# Nanobody recognition of a DUF2577 domain-containing protein

The target is a DUF2577 domain-containing protein from Paenibacillaceae.

Target sequence: MEEWSINMAKMFKERENKAPLEPTTGKVIGLLPNLRLSLGDEIILDDEDIIVSNRIYSLNLVVGDELILFPSANGQAYYVMDKVGG

Starting nanobody, numbered sequentially along the chain: EVQLVESGGGLVEAGGSLRLSCVASGLDPDLFVMAWFRQVPGQEREFVSHIFTDVGISYYADSVKGRFTISRDNAKNAMYLQMNELKPDDTAVYYCAAEGETGRRRIYISDLSFWGQGTQVTVSS

The two are predicted to dock like this:
């Protein structure tokens, strides 16, 4: 196993010890202030499922934009960090 | 309570087309997502497609992408599935499903609140 930073090694250990929790993307299906996201064809999150970074409020989001999400450790919330670059 | 009724199923030869309809009725239905699933007896239900009713964003299972088109009629509480280039593997009972505004929980597409009774699609070779 290659040597990892403390943060990276901790992430891999947590993934091995419980249900997979990894960064993902969500597609905007409802705009601010009541942001609603579709995670692929499986899950729909509403504004009570997410924690929105200040960065998001400075963007001119449109329906269909993809946002970068990080799940909380227990999967009960998602952190919405930024729009996918491009 | 919302009621969903499918129609448009039938027997069709491989390569043919069918258009399924799903009509929603009930007191004050505020549906924001509608979906199609299909099931072969003895197997689990398989996701086919869904559409977000207000914004029109749609998703498709890989097995039907490019052949099936989901759409909604703005004038009616109706959803359609245009099925082209049908294959024998598309044979199944097709179910309409939908979800209205929920309180505060995430929604799993495989576990929507309202389901129709299904319409049979049979594709012969």
């Amino acid at each position: 196993m290659e040597e990892w930073s403390i943060n990276m090694a901790k992430m891999f250990k947590e993934r091995e010890n419980k249900a997979p929790l990894e960064p993902t993307t969500g597609k905007v299906i409802g705009l601010l202030p009541n942001l609603r996201l579709s995670l692929g064809d499986e899950i729909i999150l509403d504004d009570e499922d997410i924690i929105v970074s200040n960065r998001i409020y400075s963007l001119n989001l449109v329906v269909g934009d993809e946002l970068i999400l990080f799940p909380s450790a227990n999967g009960q919330a998602y952190y919405v960090m930024d729009k996918v670059g491009g | 309570e919302v009621q969903l009724v499918e129609s448009g199923g039938g027997l069709v030869e491989a390569g043919g087309s069918l258009r399924l309809s799903c009509v929603a009725s009930g007191l004050d239905p505020d549906l924001f997502v509608m979906a199609w699933f299909r099931q072969v007896p003895g197997q689990e239900r398989e996701f086919v497609s869904h559409i977000f009713t207000d914004v029109g964003i749609s998703y498709y299972a890989d097995s039907v992408k490019g052949r099936f088109t989901i759409s909604r009629d703005n004038a009616k509480n109706a959803m359609y599935l245009q099925m082209n280039e049908l294959k024998p593997d598309d044979t199944a009972v097709y179910y309409c499903a939908a979800e209205g505004e929920t309180g505060r929980r995430r929604i799993y597409i495989s576990d929507l609140s309202f389901w129709g009774q299904g319409t049979q699609v049979t594709v012969s070779s």

None of these binders has been made or assayed; all structures and binding effects are predictions.

## 1. V33W

Assessed with V33W, the binder is predicted to fall far short of the parent sequence. V33, in CDR1, only grazes target I44, and the variant finds no reliable binding pose. There may be too little room here for an indole ring.

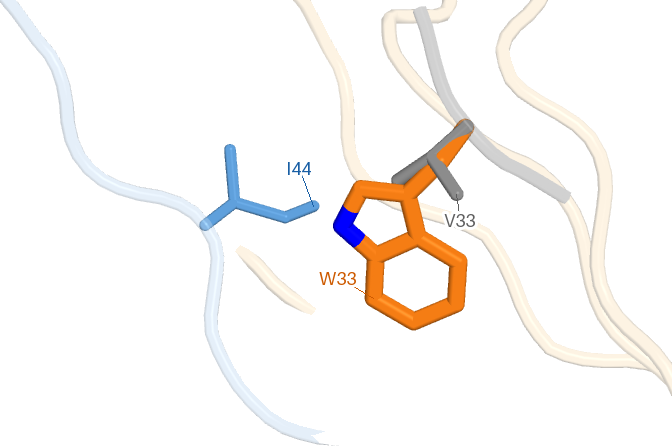
V33W is overlaid on the parent's pose near target I44, with the old side chain gray, the new one orange and the target blue. The close-ups each come from a single predicted structure, whose polar contacts are dashed; the text counts only contacts that most of the models share.

## 2. F32Q and R105Y

All told, the F32Q/R105Y variant is predicted to bind much more weakly. In the parent, F32 of CDR1 rests on target R36 and I44, while R105 of CDR3 brushes target D46 and D49. No dependable complex emerges. Polar glutamine may suit the packing role poorly, but either mutation could be responsible.

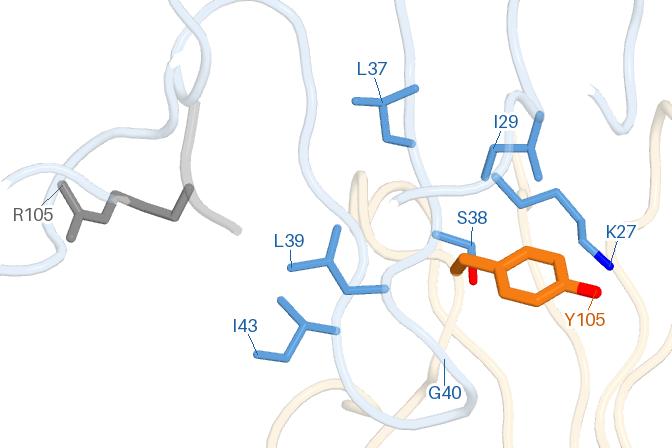
R105Y is overlaid on the parent's pose, with target residues including I29, S38 and I43.

## 3. R106H

Once R106H is introduced, the modelled interaction weakens. R106, in CDR3, lies against target I43 and L45 and hydrogen-bonds to the target backbone at G75 and Q76. The variant's pose is uncertain, but histidine is probably too short to do both jobs.

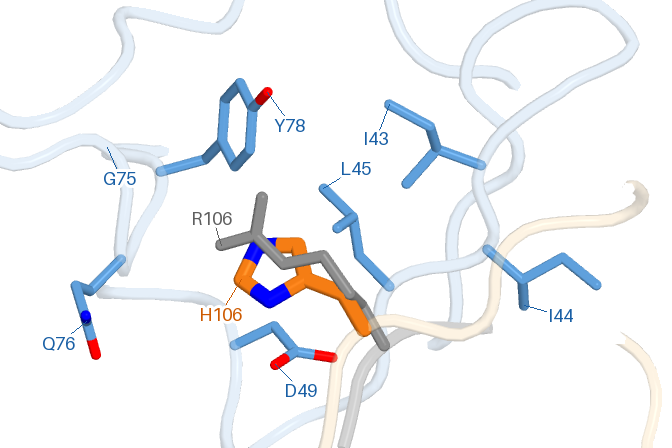
R106H is shown with target I43, L45, G75 and Q76.

## 4. F32W and I57H

Under F32W and I57H, predicted binding is much worse, with no settled pose. The parent's F32 covers target R36 and I44, and I57 in CDR2 meets target K27 and V63. Extra bulk at the first site or polarity at the second could spoil the fit.

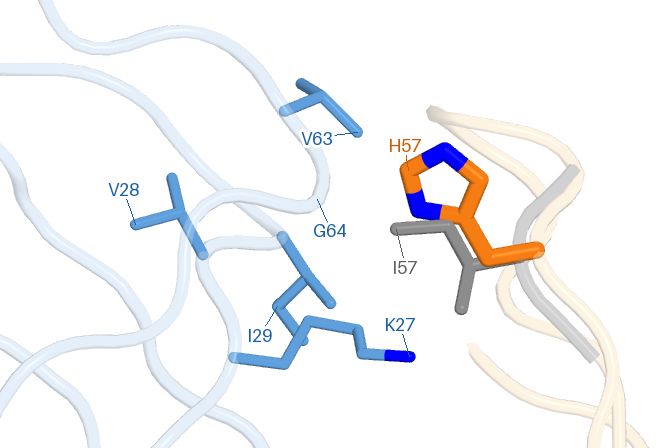
I57H is overlaid on the parent's pose near target K27 and V63.

## 5. R106G

The predicted consequence of R106G is greatly weakened binding, and the binder cannot be placed reliably. Glycine removes the entire side chain that spans target I43 and L45 and reaches G75 and Q76. It may also loosen CDR3.

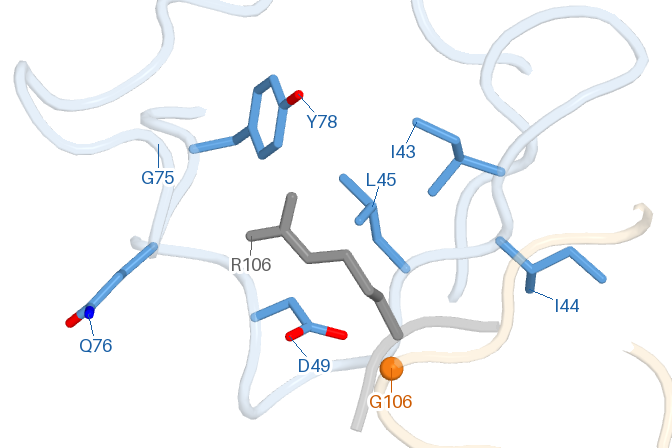
R106G is overlaid on the parent's pose near target I43, L45 and G75.

## 6. R106Y

Assessed with R106Y, the binder underperforms the parent sequence in the prediction, and its placement is doubtful. Size alone seems insufficient: a rigid, neutral ring cannot copy arginine's flexible stem and the several hydrogen-bond donors at its tip.

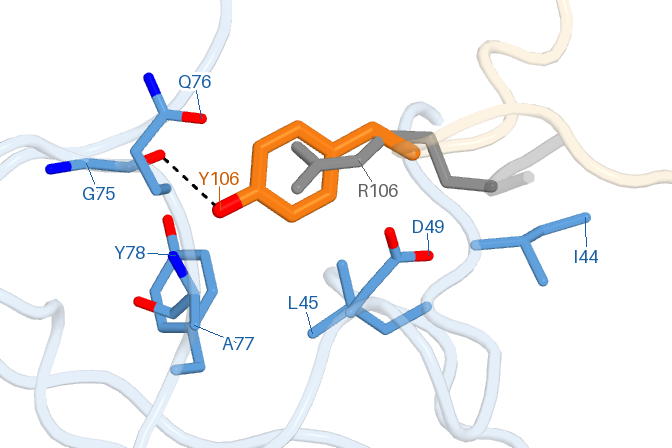
R106Y is shown with target L45, D49, G75 and Q76.

## 7. Y59F and E101Y

All told, the Y59F/E101Y variant is expected to bind more weakly. Y59 in CDR2 hydrogen-bonds to target S38 and touches G40 and D41, while E101 in CDR3 forms a salt bridge with target R36. The mutations remove both the hydroxyl and the charge, and with no clear pose their costs cannot be separated.

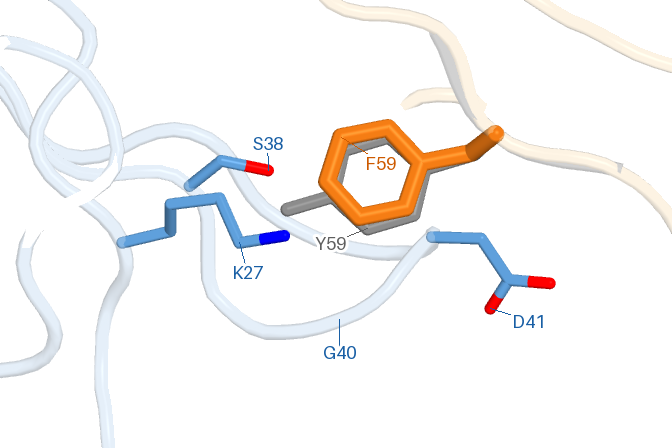
Y59F is overlaid on the parent's pose near target S38, G40 and D41.

## 8. F52Y and R105G

Once F52Y and R105G are introduced, the predicted interaction strengthens. In CDR2, Y52 keeps phenylalanine's packing against target I29, S38 and I44. G105 replaces arginine's glancing contacts with a backbone hydrogen bond to target D46, perhaps because glycine lets the loop turn more freely. Neither mutation is isolated, and both enter the parent sequence.

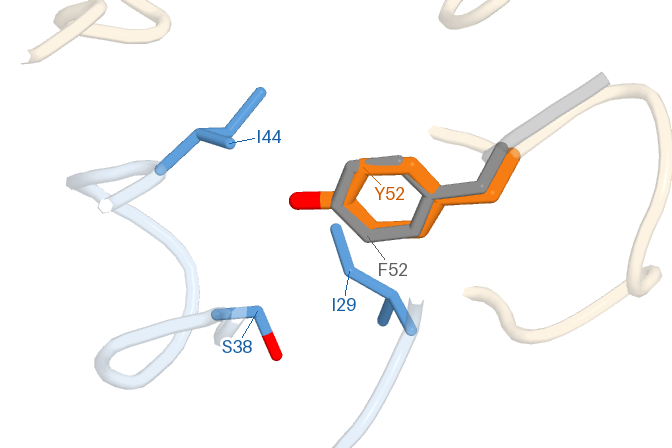
F52Y is shown with target I29, S38 and I44.

## 9. F32L and Y108F

Under F32L and Y108F, computed binding is far worse, and no credible pose remains. Leucine offers target R36 and I44 less surface than F32 does. Y108, in CDR3, leans on target I43, as phenylalanine should also be able to do. The parent's contacts do not readily explain so large a loss.

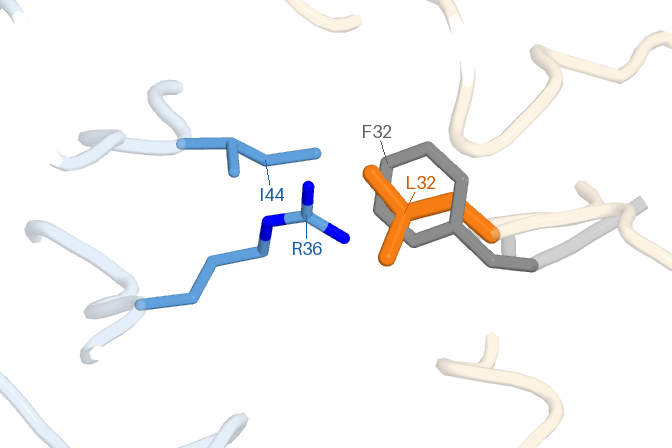
F32L is shown with target R36 and I44.

## 10. V33D and E101D

The expected consequence of V33D with E101D is sharply weakened binding, without a trustworthy pose. V33 now sits against target I44, a poor neighbor for a carboxylate. Shortening E101 may also pull its charge away from target R36.

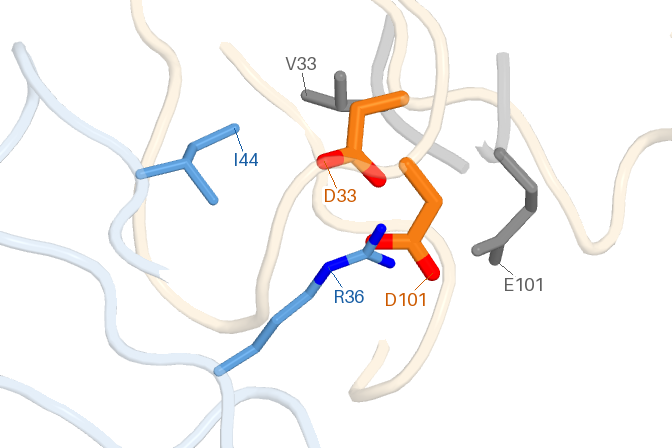
V33D and E101D are overlaid on the parent's pose near target R36 and I44.

## 11. S110R

Assessed with S110R, the binder is predicted to outperform the parent sequence. S110, in CDR3, has no lasting target contact. Arginine reaches out to form a salt bridge with target E42 and a hydrogen bond to the backbone of target D41. These gains apparently outweigh the loss of Y59's hydrogen bond to target S38, and the mutation is kept.

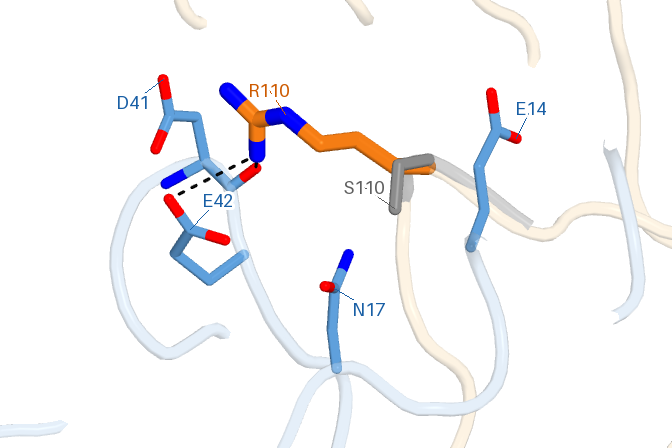
S110R is shown near target D41 and E42, with the old binder overlaid on the new pose.

## 12. V55W and D111Y

All told, the V55W/D111Y variant is predicted to bind far more weakly, with no well-defined complex. V55 in CDR2 fits against target I29 and V63, where tryptophan may be too large. D111 in CDR3 makes no steady target contact, though replacing it could disturb the loop.

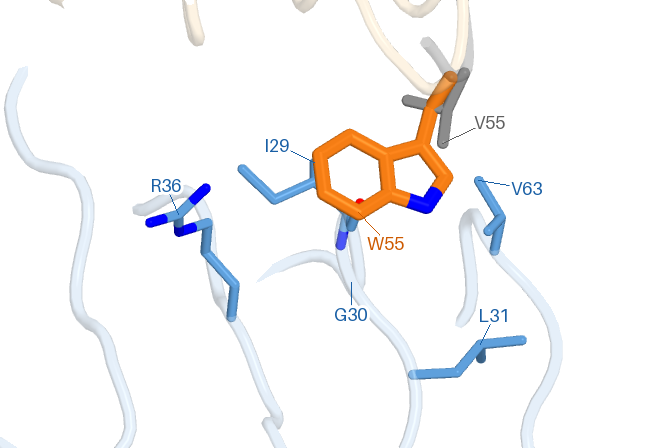
V55W is overlaid on the parent's pose near target I29 and V63.

## 13. R106G and I109F

Once R106G and I109F are introduced, the modelled interaction weakens greatly and the pose becomes unreliable. R106 by now also forms a salt bridge with target D49, so glycine gives up even more than before. I109, in CDR3, packs against target D41, E42 and I44. Since R106G is damaging alone, this design says little about I109F.

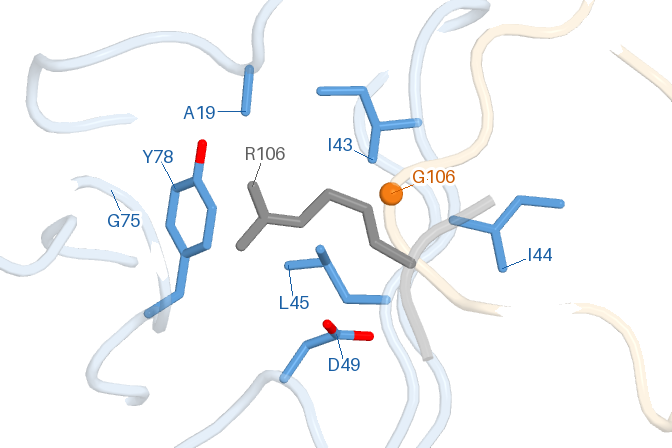
R106G is overlaid on the parent's pose near target I43, L45 and D49.

## 14. Y59L

Under Y59L, predicted binding is essentially unaffected. Tyrosine touches target S38 and G40, whereas leucine touches G40 and D41, and binder H50 loses its contact with target D41. An aromatic ring seems dispensable here, but the parent sequence retains Y59.

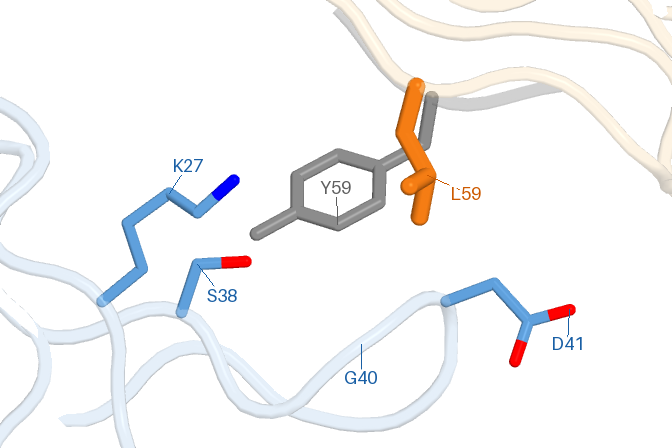
Y59L is shown with target S38, G40 and D41.

## 15. H50Y

The predicted consequence of H50Y is much weaker binding. This CDR2 residue still touches target D41 and gains hydrogen bonds to target S38 and the G40 backbone, while binder Y59 loses its packing on S38. The larger ring may crowd its neighbors. New hydrogen bonds evidently do not guarantee a better interface.

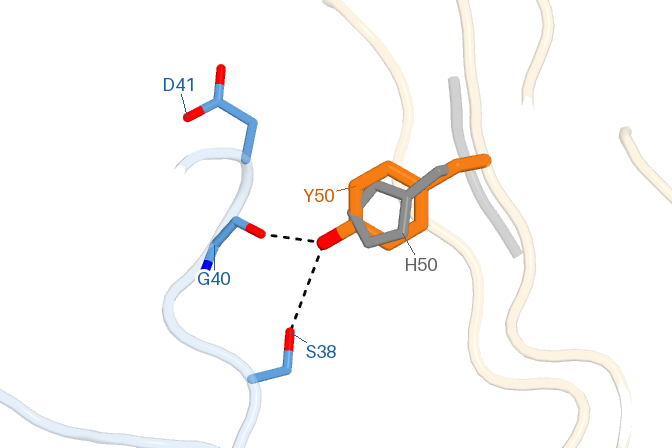
H50Y is shown with target S38, G40 and D41.

## 16. Y52L and R106H

Assessed with Y52L and R106H, the binder falls behind the parent sequence in the prediction. L52 keeps target I29 and I44 but loses S38, to which Y52 now hydrogen-bonds. H106 retains target I43 and hydrogen-bonds to D49, but gives up the salt bridge and the contacts with L45, G75 and Q76.

Elsewhere, binder Y59 regains its bond to target S38 and R104 meets target E48, while H50 and I107 lose packing. The decline is consistent with that for R106H alone, leaving leucine's share unknown.

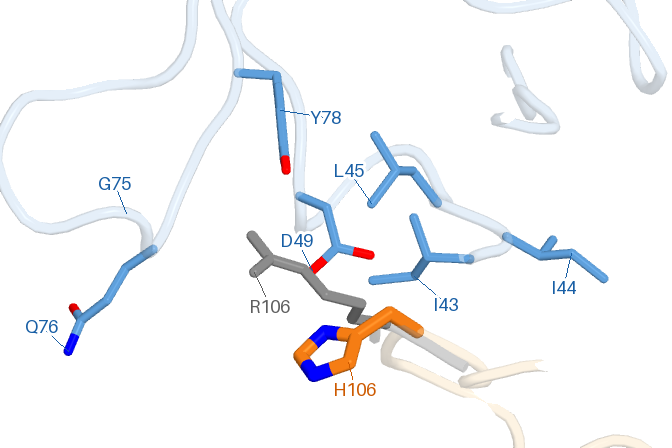
R106H is shown with target I43, L45, D49 and Q76.

## 17. S58T and G103A

All told, the S58T/G103A variant is predicted to bind more strongly. Position 58 in CDR2 has no steady target contact before or after, whereas A103 in CDR3 gains a backbone hydrogen bond to target R36. Binder R104 forms salt bridges with target D46 and D47, and E101 loses its bridge to target R36. Alanine may steady a favorable loop shape, although threonine could contribute indirectly. Both mutations are carried forward.

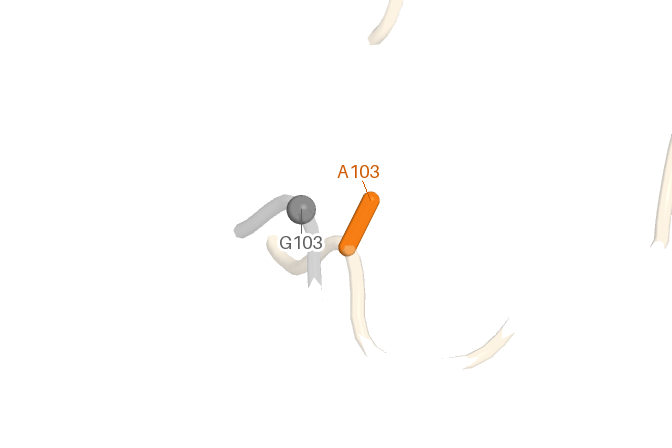
G103A is shown with no target residue close enough to be drawn.

## 18. P29V and F32L

Once P29V and F32L are introduced, the predicted interaction persists largely unaltered. Binder position 29, in CDR1, stays out of contact. L32 keeps target R36 but loses I44, while V33 picks up I44 and V55 meets target I29, possibly compensating. Leucine is thus tolerated in this setting, which casts some suspicion on Y108F in design 9. The parent sequence is unchanged.

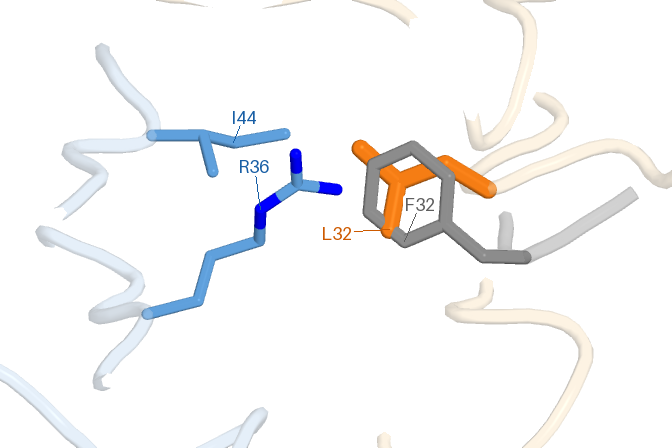
F32L is shown with target R36 and I44.

## 19. Y108F and I109P

Under Y108F and I109P, predicted binding is much worse. F108 still rests on target I43, but P109 touches only target E42, losing D41 and I44. Proline has no amide hydrogen to donate, which probably explains the lost backbone hydrogen bond with E42. The binder shifts, Y59 leaves target S38, and R106 loses its salt bridge with target D49. Y108F may share the blame.

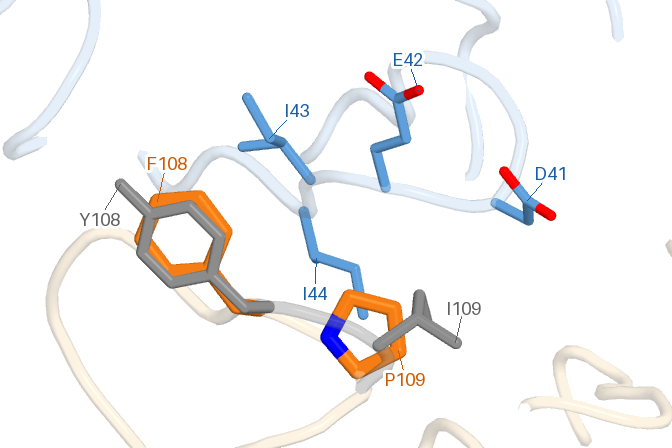
Y108F and I109P are shown with target D41, E42, I43 and I44.

## What the target wants from a binder

Design 17 is the best overall, carrying F52Y, S58T, G103A, R105G and S110R. It is predicted to bind far better than the starting nanobody, and its modelled interface is moderately reliable.

Final sequence: EVQLVESGGGLVEAGGSLRLSCVASGLDPDLFVMAWFRQVPGQEREFVSHIYTDVGITYYADSVKGRFTISRDNAKNAMYLQMNELKPDDTAVYYCAAEGETARGRIYIRDLSFWGQGTQVTVSS

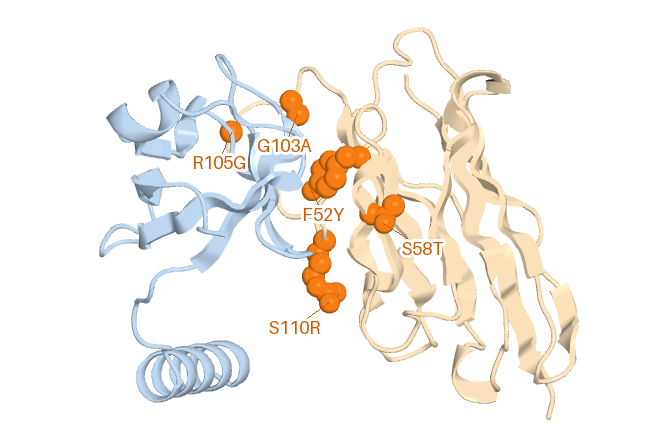
The final complex has the target in pale blue, the binder in pale orange and the mutated side chains as orange spheres.

The predictions favor a CDR3 that pairs backbone to backbone with the target's E42–I44 strand through I107 and I109, with Y108 resting on target I43. Arginine is preferred at 106, where it combines packing, backbone recognition and a salt bridge to target D49. Positive charge also suits 104, near target D46 and D47, and 110, although R110's bridge to target E42 is not a steady feature of the final model. Small residues at 103 and 105 accompany useful backbone hydrogen bonds.

Around this strand, the models favor nonpolar cover for target I44, I29 and V63 from binder F32, Y52, V55 and I57, with Y52's hydroxyl reaching target S38. Leucine can be tolerated at 32 and 59.

The clearest things to avoid are replacing R106 and putting large rings at 33 or 50. Proline at 109, phenylalanine at 108, tryptophan at 55 and aspartate at 33 also look unfavorable, though each appears only alongside another mutation.